Designing a nanobody against the quinol monooxygenase YgiN

The target is YgiN, a quinol monooxygenase from Celerinatantimonas, and the binder is a nanobody of 124 residues.

Target sequence: MLLAPNDTIRVIALAHAKEGQRDALKQAFIQIIDKVRQEDGCLGYQFHVDQSDPNQFLMDEIWRDQAALDKHGQTDYFLNLVKTIEPLLAEPLLVRVFSPIY

Starting nanobody: QVQLQESGGGLVQAGGSLRLSCAASGRTSSIQRMGWFRQAPGKEREFVATVFEVYNLMVYADFVKGRFTLSRDNAKNMVYLQMNSLKPEDTAVYYCGATDSPRWSVDYRDFDYWGQGTQVTVSS

This is the structural model for those sequences.
């Protein structure tokens, strides 16, 4: 198992479902996972649920470079995901970007 | 610590076009969202368009649909709003807004930095 190179980009996105909406939110993300993983610049894309809060999800994303991440943001399925999940979220999506340092 | 300055507003006939510019200065590397809002007299400030720096994602209010295009020049810390097919209803002061919050809100109350605004007037 290889560590991501230091010039890759890691994105952590947190999505918190409204009560009663966890399955809808989960399925919206799952529907795009295979397409995202097939993108040329996608080095990792894994969906998680919080062990203590079944309504809290995390997408862990690893991208080759900024161009790959920008291209991902223009795909039809990602744009559709953003629209589909907006009414399902208890709070606005949280998105943080990281660089590996060790 | 971010300063924003709009330009490009003016008077234009219905059906016409304008291009608004927003220049960011100061500690711009922390900006997570930068975009455009508008406010007509007696109305609440209304979201128009924003770029989310992550993914280079451009998001538009429903009323814009195809008429306005957001673009940016990162080397110059500039964001542009190309407004085509303008209608009298588009008459407003247009504000550039920015925030360093990682939360993906388009609510004007969640934006930290504002320019002084530029007037857009669309006549019939």
């Amino acid at each position: 198992m290889l560590l991501a190179p230091n010039d890759t980009i890691r994105v952590i996105a947190l999505a918190h479902a409204k009560e009663g909406q966890r399955d809808a939110l989960k399925q919206a993300f799952i529907q795009i996972i295979d397409k995202v993983r097939q993108e040329d610049g996608c080095l990792g894309y894994q969906f998680h649920v919080d062990q203590s809060d079944p309504n809290q999800f995390l997408m862990d994303e690893i991208w080759r470079d900024q161009a790959a991440l920008d291209k991902h943001g223009q795909t039809d399925y990602f744009l559709n995901l953003v629209k589909t999940i907006e009414p399902l979220l208890a709070e606005p999506l949280l998105v943080r970007v990281f660089s590996p340092i060790y | 610590q971010v300063q924003l300055q709009e330009s490009g507003g003016g008077l234009v006939q219905a059906g016409g076009s304008l291009r608004l510019s927003c220049a960011a200065s100061g500690r711009t590397s922390s900006i997570q969202r930068m975009g455009w809002f508008r406010q007509a007299p007696g109305k609440e400030r209304e979201f128009v368009a924003t770029v989310f720096e992550v993914y280079n994602l451009m998001v538009y209010a429903d009323f814009v649909k195809g008429r306005f295009t957001l673009s940016r020049d990162n080397a110059k810390n500039m964001v542009y709003l190309q407004m085509n097919s303008l209608k009298p209803e588009d008459t407003a002061v247009y504000y550039c807004g920015a925030t360093d919050s990682p939360r993906w809100s388009v609510d004007y109350r969640d934006f930290d930095y504002w320019g002084q605004g530029t007037q857009v007037t669309v006549s019939s």

Residues are numbered sequentially along each chain, without an antibody numbering scheme. The site on the target combines helical residues between Q66 and E86, strand residues including V11, E61, L94 and V95, and a loop from E91 to L93. In the starting design, the nanobody's CDR2 loop meets the helices and strands, while its CDR3 loop lies along target residues E91 to R96.

All structures here are predictions, and every effect on binding is judged by computation on those models rather than by experiment. Each candidate makes one swap in the nanobody and is compared with the best design so far.

1. What does V54A do in CDR2? The candidate ranks about level with the starting design, which is kept. V54 rests against the target's V95 and V97, whereas alanine only grazes them, along with Q66 and L69. The binder's Y55 picks up a contact with V95, which may make up for the smaller side chain.

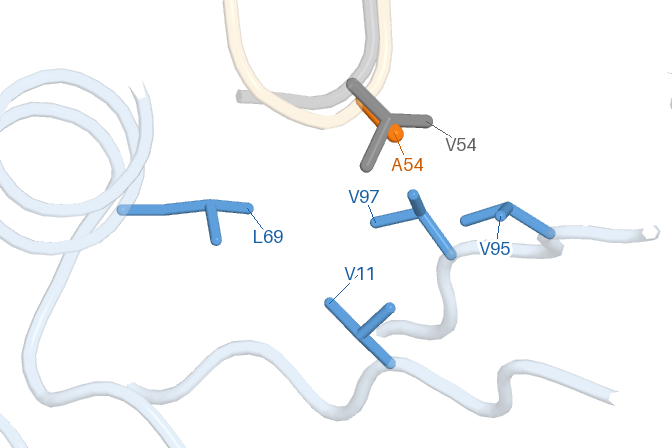
V54A beside target V11, L69, V95 and V97, with the old side chain in gray, the new one in orange and target residues in blue. In every panel, a dashed line is a polar contact in that particular model; the discussion ignores those that don't recur across predictions.

2. How does Y55K, also in CDR2, fare? It brings a large predicted loss and is discarded. Y55 hydrogen-bonds to the target's E61 and nestles among L69, H72, G73 and F78. Lysine could in principle pair with E61, but the variant cannot be placed on the target with confidence. A flexible, charged chain is probably a poor substitute for a ring in these partly hydrophobic surroundings.

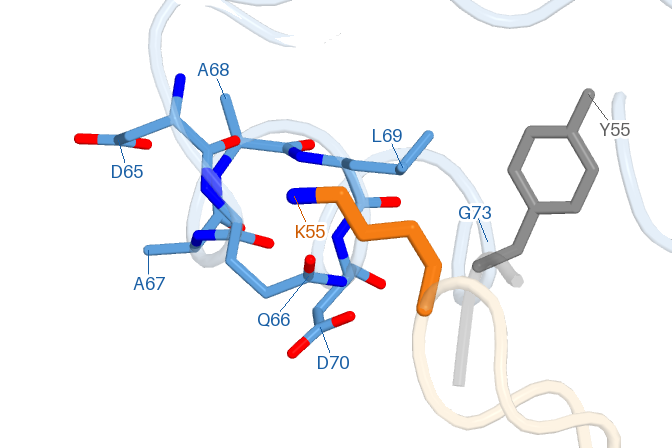
Y55K, with the variant laid onto the earlier design's pose, near target Q66, L69, D70 and G73.

3. What happens with D110N in CDR3? The ranking is essentially unchanged, and the starting design stays. Neither aspartate nor asparagine keeps a consistent contact with the target, so removing this negative charge seems to matter little.

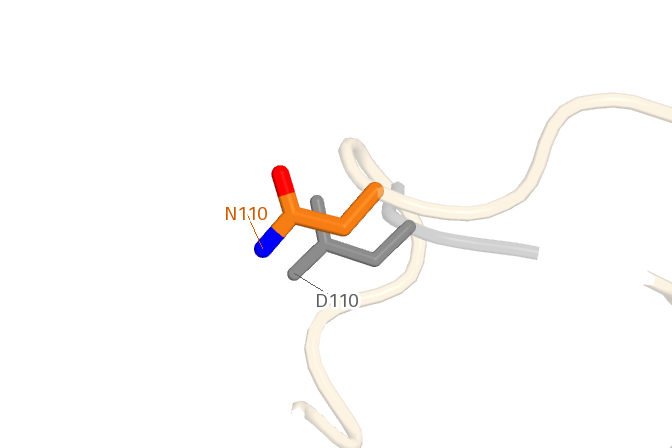
D110N, with no target residue close enough to draw.

4. What comes of L57A in CDR2? This candidate ranks higher and becomes the best design so far. Leucine only brushes the target's G73, Q74, F78, L79 and V82, while alanine sits snugly against G73. The binder's F52 now reaches F78, V82 and L93. In CDR3, P102 gives up its backbone hydrogen bond with V95 and its contact with R96, and W104 no longer leans on L93. The smaller residue probably lets CDR2 settle against the helical face, and the new hydrophobic packing appears to outweigh those losses.

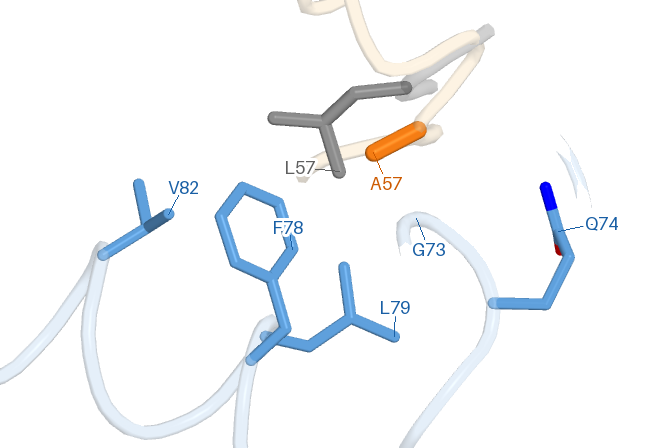
L57A among target G73, Q74, F78, L79 and V82.

5. How does W104Y in CDR3 compare? It gives a predicted gain and is carried forward with L57A. Tyrosine does what tryptophan did, touching the target's V82 and forming a backbone-to-backbone hydrogen bond with L93. The visible difference lies elsewhere, as the binder's Y55 now reaches V11. A smaller aromatic ring may allow a closer overall fit, though the contacts at 104 do not themselves explain the gain.

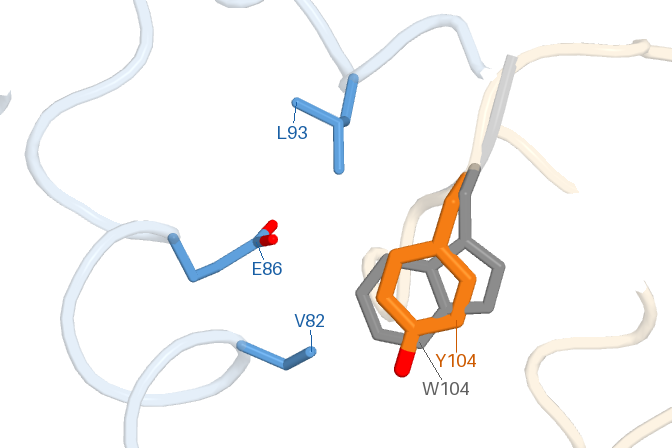
W104Y near target V82, E86 and L93.

6. What does V54A do now that A57 and Y104 are in place? Again there is no clear predicted change, and valine is retained. In this background V54 lies against the target's V11, V95 and V97, and alanine keeps only V95. The extra packing of valine seems to contribute little.

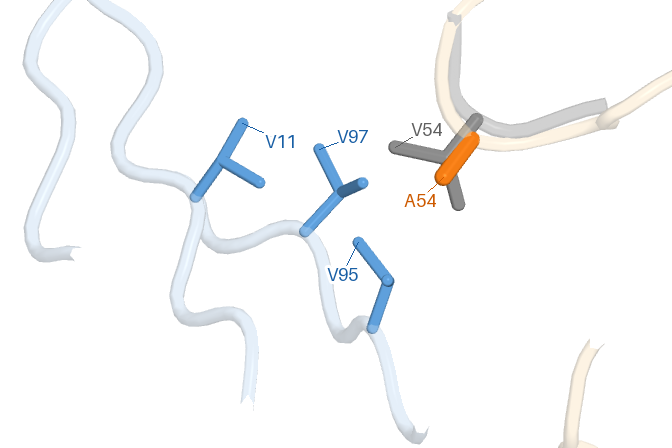
V54A next to target V11, V95 and V97.

7. Where does A57F in CDR2 rank? It falls far lower, so alanine stays. Phenylalanine trades the contact with the target's G73 for L79 and V82. The binder's F52 loses F78 and V82, and Y55 loses V11, while P102 recovers its earlier contacts with V95 and R96. This partly reverses the rearrangement seen with L57A, suggesting that bulk at 57 keeps F52 from its place.

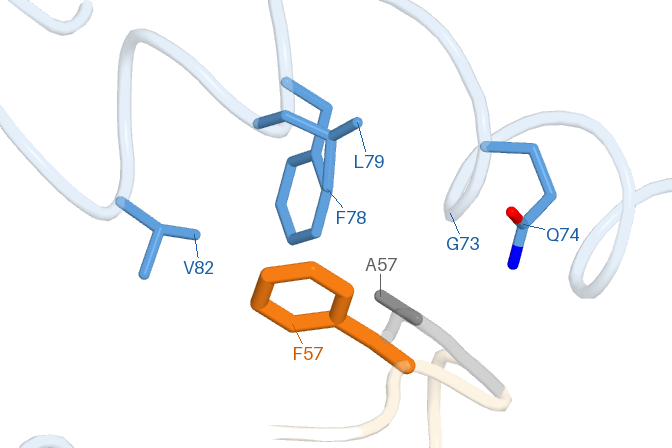
A57F among target G73, Q74, F78, L79 and V82.

8. What is the effect of Y55T? The predicted loss is large, and tyrosine remains. By now Y55 contacts the target's V11, L69, H72, F78 and V95 as well as hydrogen-bonding to E61. With threonine, no reliable arrangement of the complex emerges. It retains a hydroxyl, but is probably too short to fill the space or reach E61.

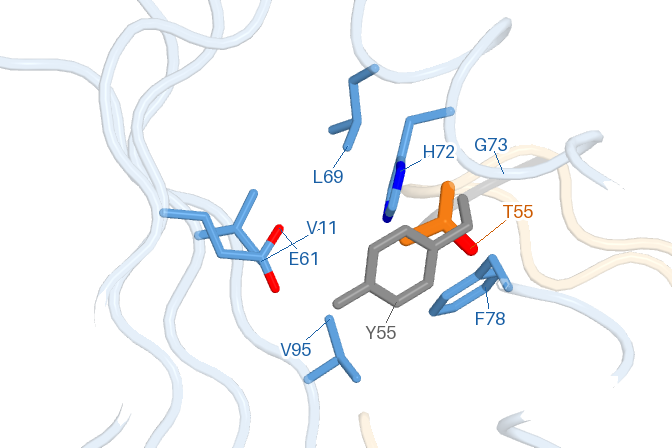
Y55T with target V11, E61, L69, H72, F78 and V95.

9. How does the design respond to F52S in CDR2? It ranks much lower, and the swap is dropped. F52 covers a hydrophobic patch made of the target's F78, V82, L93 and V95, where serine makes no lasting contact. The binder also loses the contacts of Y55 with V11 and R103 with L93, and the hydrogen bond from the backbone of Y60 to K83. P102 regains V95 and R96, and Y104 touches V95, but these apparently cannot replace the ring.

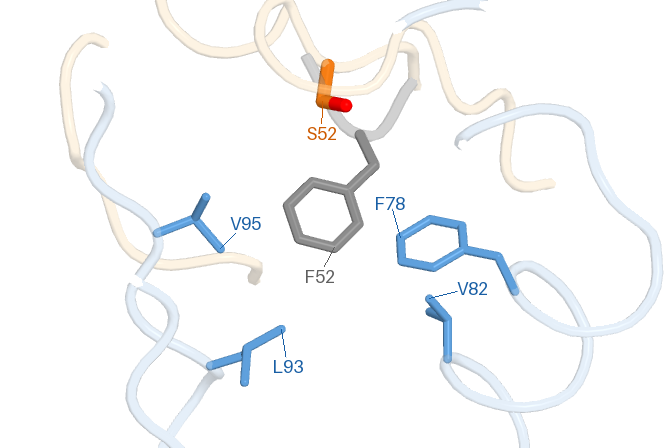
F52S facing target F78, V82, L93 and V95.

10. What follows from Y104N in CDR3? A large predicted loss follows, so Y104 is kept. Asparagine preserves the backbone hydrogen bond with the target's L93 but no longer touches V82. The binder's F52 loses V95, R103 loses L93, and Y60 loses its bond to K83. Since tryptophan and tyrosine both reach V82, the position seems to need a sizeable nonpolar surface in addition to the backbone pairing.

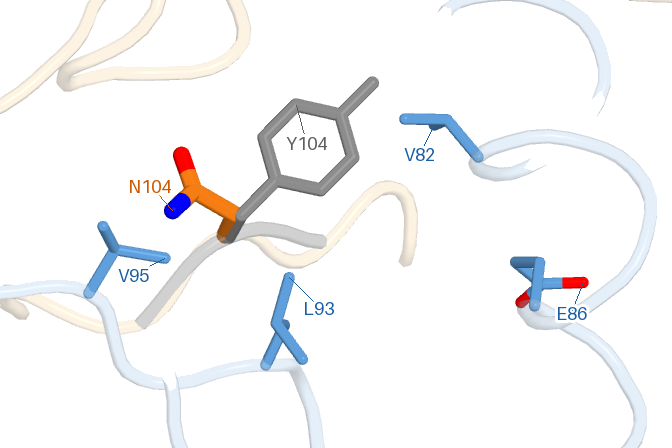
Y104N near target V82, E86, L93 and V95.

11. What about P102V in CDR3? It ranks about the same, and proline stays. Both side chains rest on the target's L94, although the binder's Y55 slips away from V11 in the variant. A compact nonpolar residue appears to be enough here, with or without proline's rigidity.

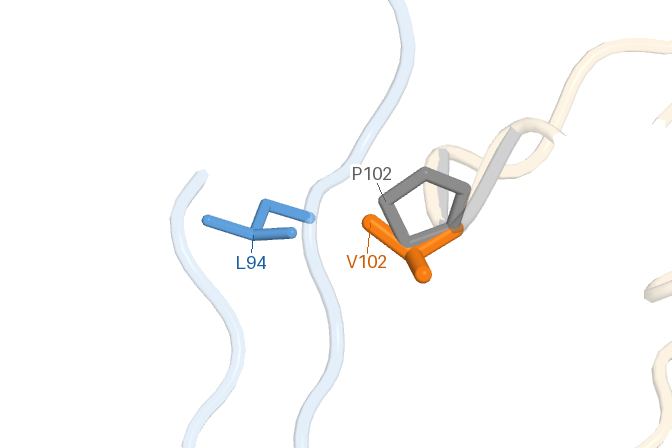
P102V beside target L94.

12. How does V106G in CDR3 turn out? The prediction shows neither a clear gain nor a clear loss, and the swap is not adopted. Valine only skims the target's E86, whereas glycine forms a hydrogen bond to it through the backbone. That bond may be too exposed to add much, or it may be offset by glycine's flexibility.

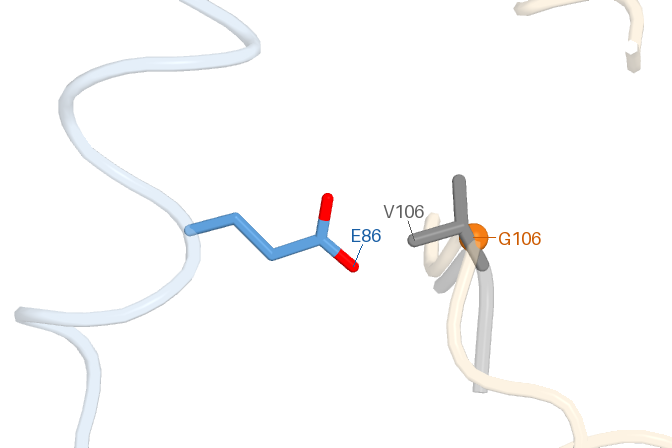
V106G beside target E86.

13. What does A57D do? This candidate ranks far lower and is set aside. Alanine fits against the target's G73, but with aspartate the model finds no trustworthy placement for the nanobody. The swap would bring a charge close to G73 and the hydrophobic F78, L79 and V82, where shedding its water would probably be costly.

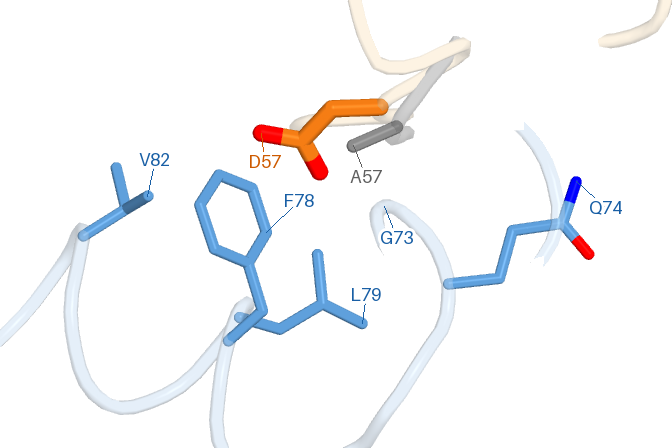
A57D among target G73, Q74, F78, L79 and V82.

14. How does F52V fare? The result is a large predicted loss, leaving F52 in place. Of the target's F78, V82, L93 and V95, valine manages only a faint touch on V82. The binder's A57 gains F78, but N56 loses D70 and R103 loses L93. Taken with the serine result, this suggests that being hydrophobic is not enough, and that the side chain must be large enough to span the patch.

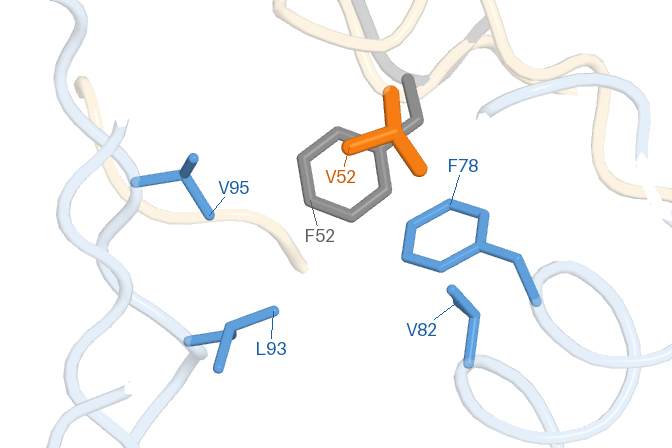
F52V facing target F78, V82, L93 and V95.

15. What is the outcome of V59L in CDR2? The ranking holds roughly steady, and valine is kept. V59 makes only glancing contact with the target's L79 and K83, while the longer leucine lies against L79 and V82. There is room for the added packing, but it brings no clear predicted benefit.

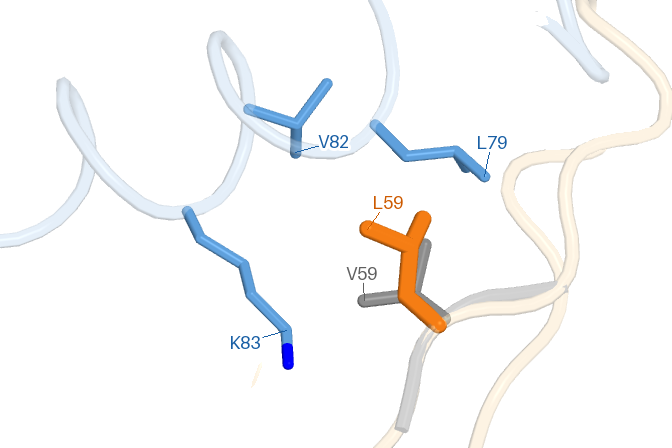
V59L near target L79, V82 and K83.

16. Where does Y55L place? It ranks much lower, so tyrosine stays. Leucine still touches the target's L69, F78 and V95, but misses V11 and H72 and cannot hydrogen-bond to E61. The binder's F52 also loses F78 and L93, and Y60 loses K83. Alongside lysine and threonine, this points to a need for tyrosine's combination of a broad ring and a polar tip, although these swaps do not separate the two.

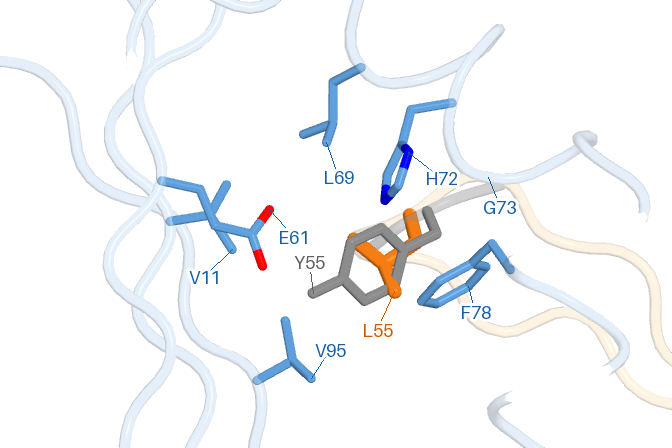
Y55L with target V11, E61, L69, H72, F78 and V95.

17. What happens with S105W in CDR3? The candidate shows a large predicted loss and is not kept. Serine sits against the target's P92, and tryptophan extends that contact to L89 and E91. Meanwhile the binder's R103 no longer lies against E91, and Y55 loses V11. The large ring may crowd the target loop and displace better interactions.

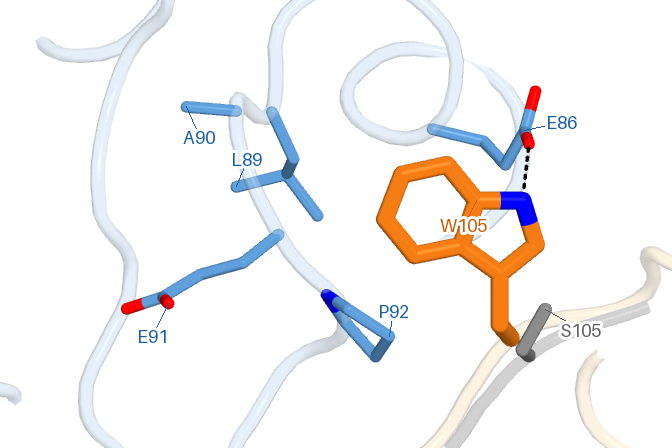
S105W near target E86, L89, A90, E91 and P92.

18. How does D110E in CDR3 compare? It comes out about even, and aspartate remains. In this design D110 just grazes the target's P92, and the longer glutamate makes firmer contact with it. As with the earlier asparagine, the ranking hardly responds, which fits a position at the rim of the interface.

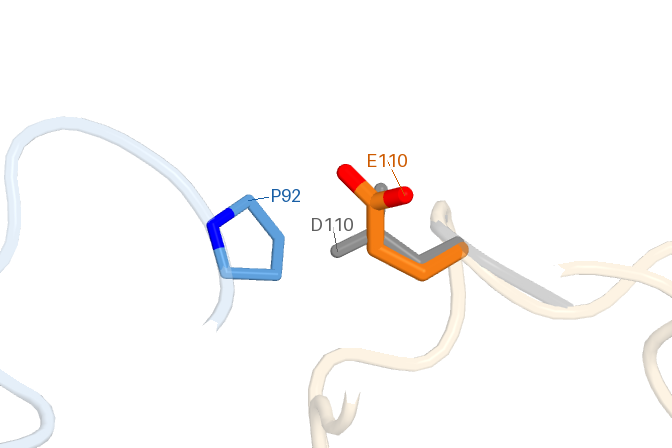
D110E beside target P92.

19. What does E53K do in CDR2? It ranks far lower, and glutamate is retained. Neither residue has a persistent contact with the target, so direct contacts do not explain the result. However, the binder's F52 loses the target's F78 and V82, Y55 loses V11, and P102 regains V95 and R96, the same shift seen with A57F. Reversing the charge may alter the shape of CDR2 or its electrostatic fit.

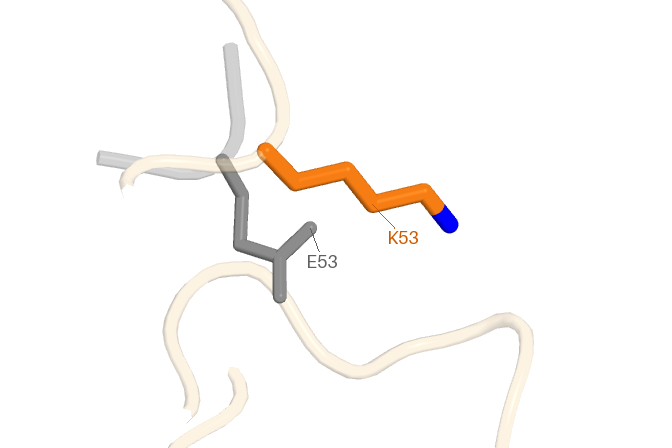
E53K, with no target residue near enough to be shown.

The best design overall carries L57A and W104Y. It ranks far higher than the start, and its interface is predicted with confidence.

Final nanobody: QVQLQESGGGLVQAGGSLRLSCAASGRTSSIQRMGWFRQAPGKEREFVATVFEVYNAMVYADFVKGRFTLSRDNAKNMVYLQMNSLKPEDTAVYYCGATDSPRYSVDYRDFDYWGQGTQVTVSS

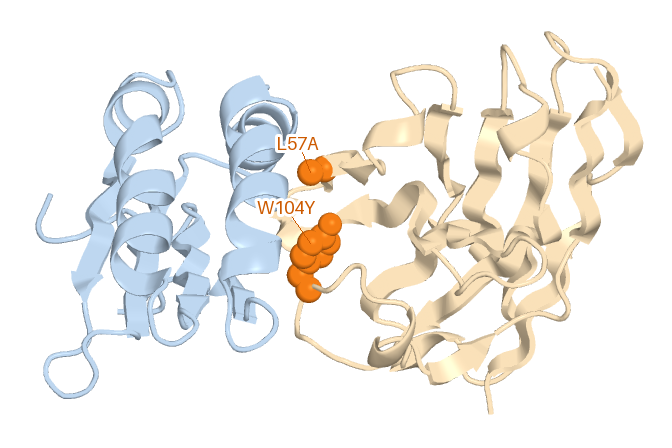
The whole final complex, with the target in pale blue, the binder in pale orange and the side chains that differ from the start as orange spheres.

What does this target want from a binder? The predictions favor aromatic side chains at the core of the interface. The binder's F52 spans the target's F78, V82, L93 and V95, and Y55 fits among V11, L69, H72, F78 and V95 while hydrogen-bonding to E61. Position 104 touches V82 and pairs its backbone with L93, with tyrosine favored over tryptophan. Position 57, against G73, does best with a small, uncharged alanine, apparently because that lets F52 settle.

Around this core, the final model has the binder's N56 hydrogen-bonding to the target's Q74, Y60 and D62 engaging K83, and R103 forming a salt bridge with E91, though none of these positions is varied. Positions 54, 59, 102, 106 and 110 tolerate the swaps tried without a clear predicted gain.

The predictions argue against small or non-aromatic replacements at 52, 55 and 104, bulk or negative charge at 57, tryptophan at 105, and lysine at 53. Extra contacts at the edge count for little in these models, and the favored designs keep the aromatic core seated on the target.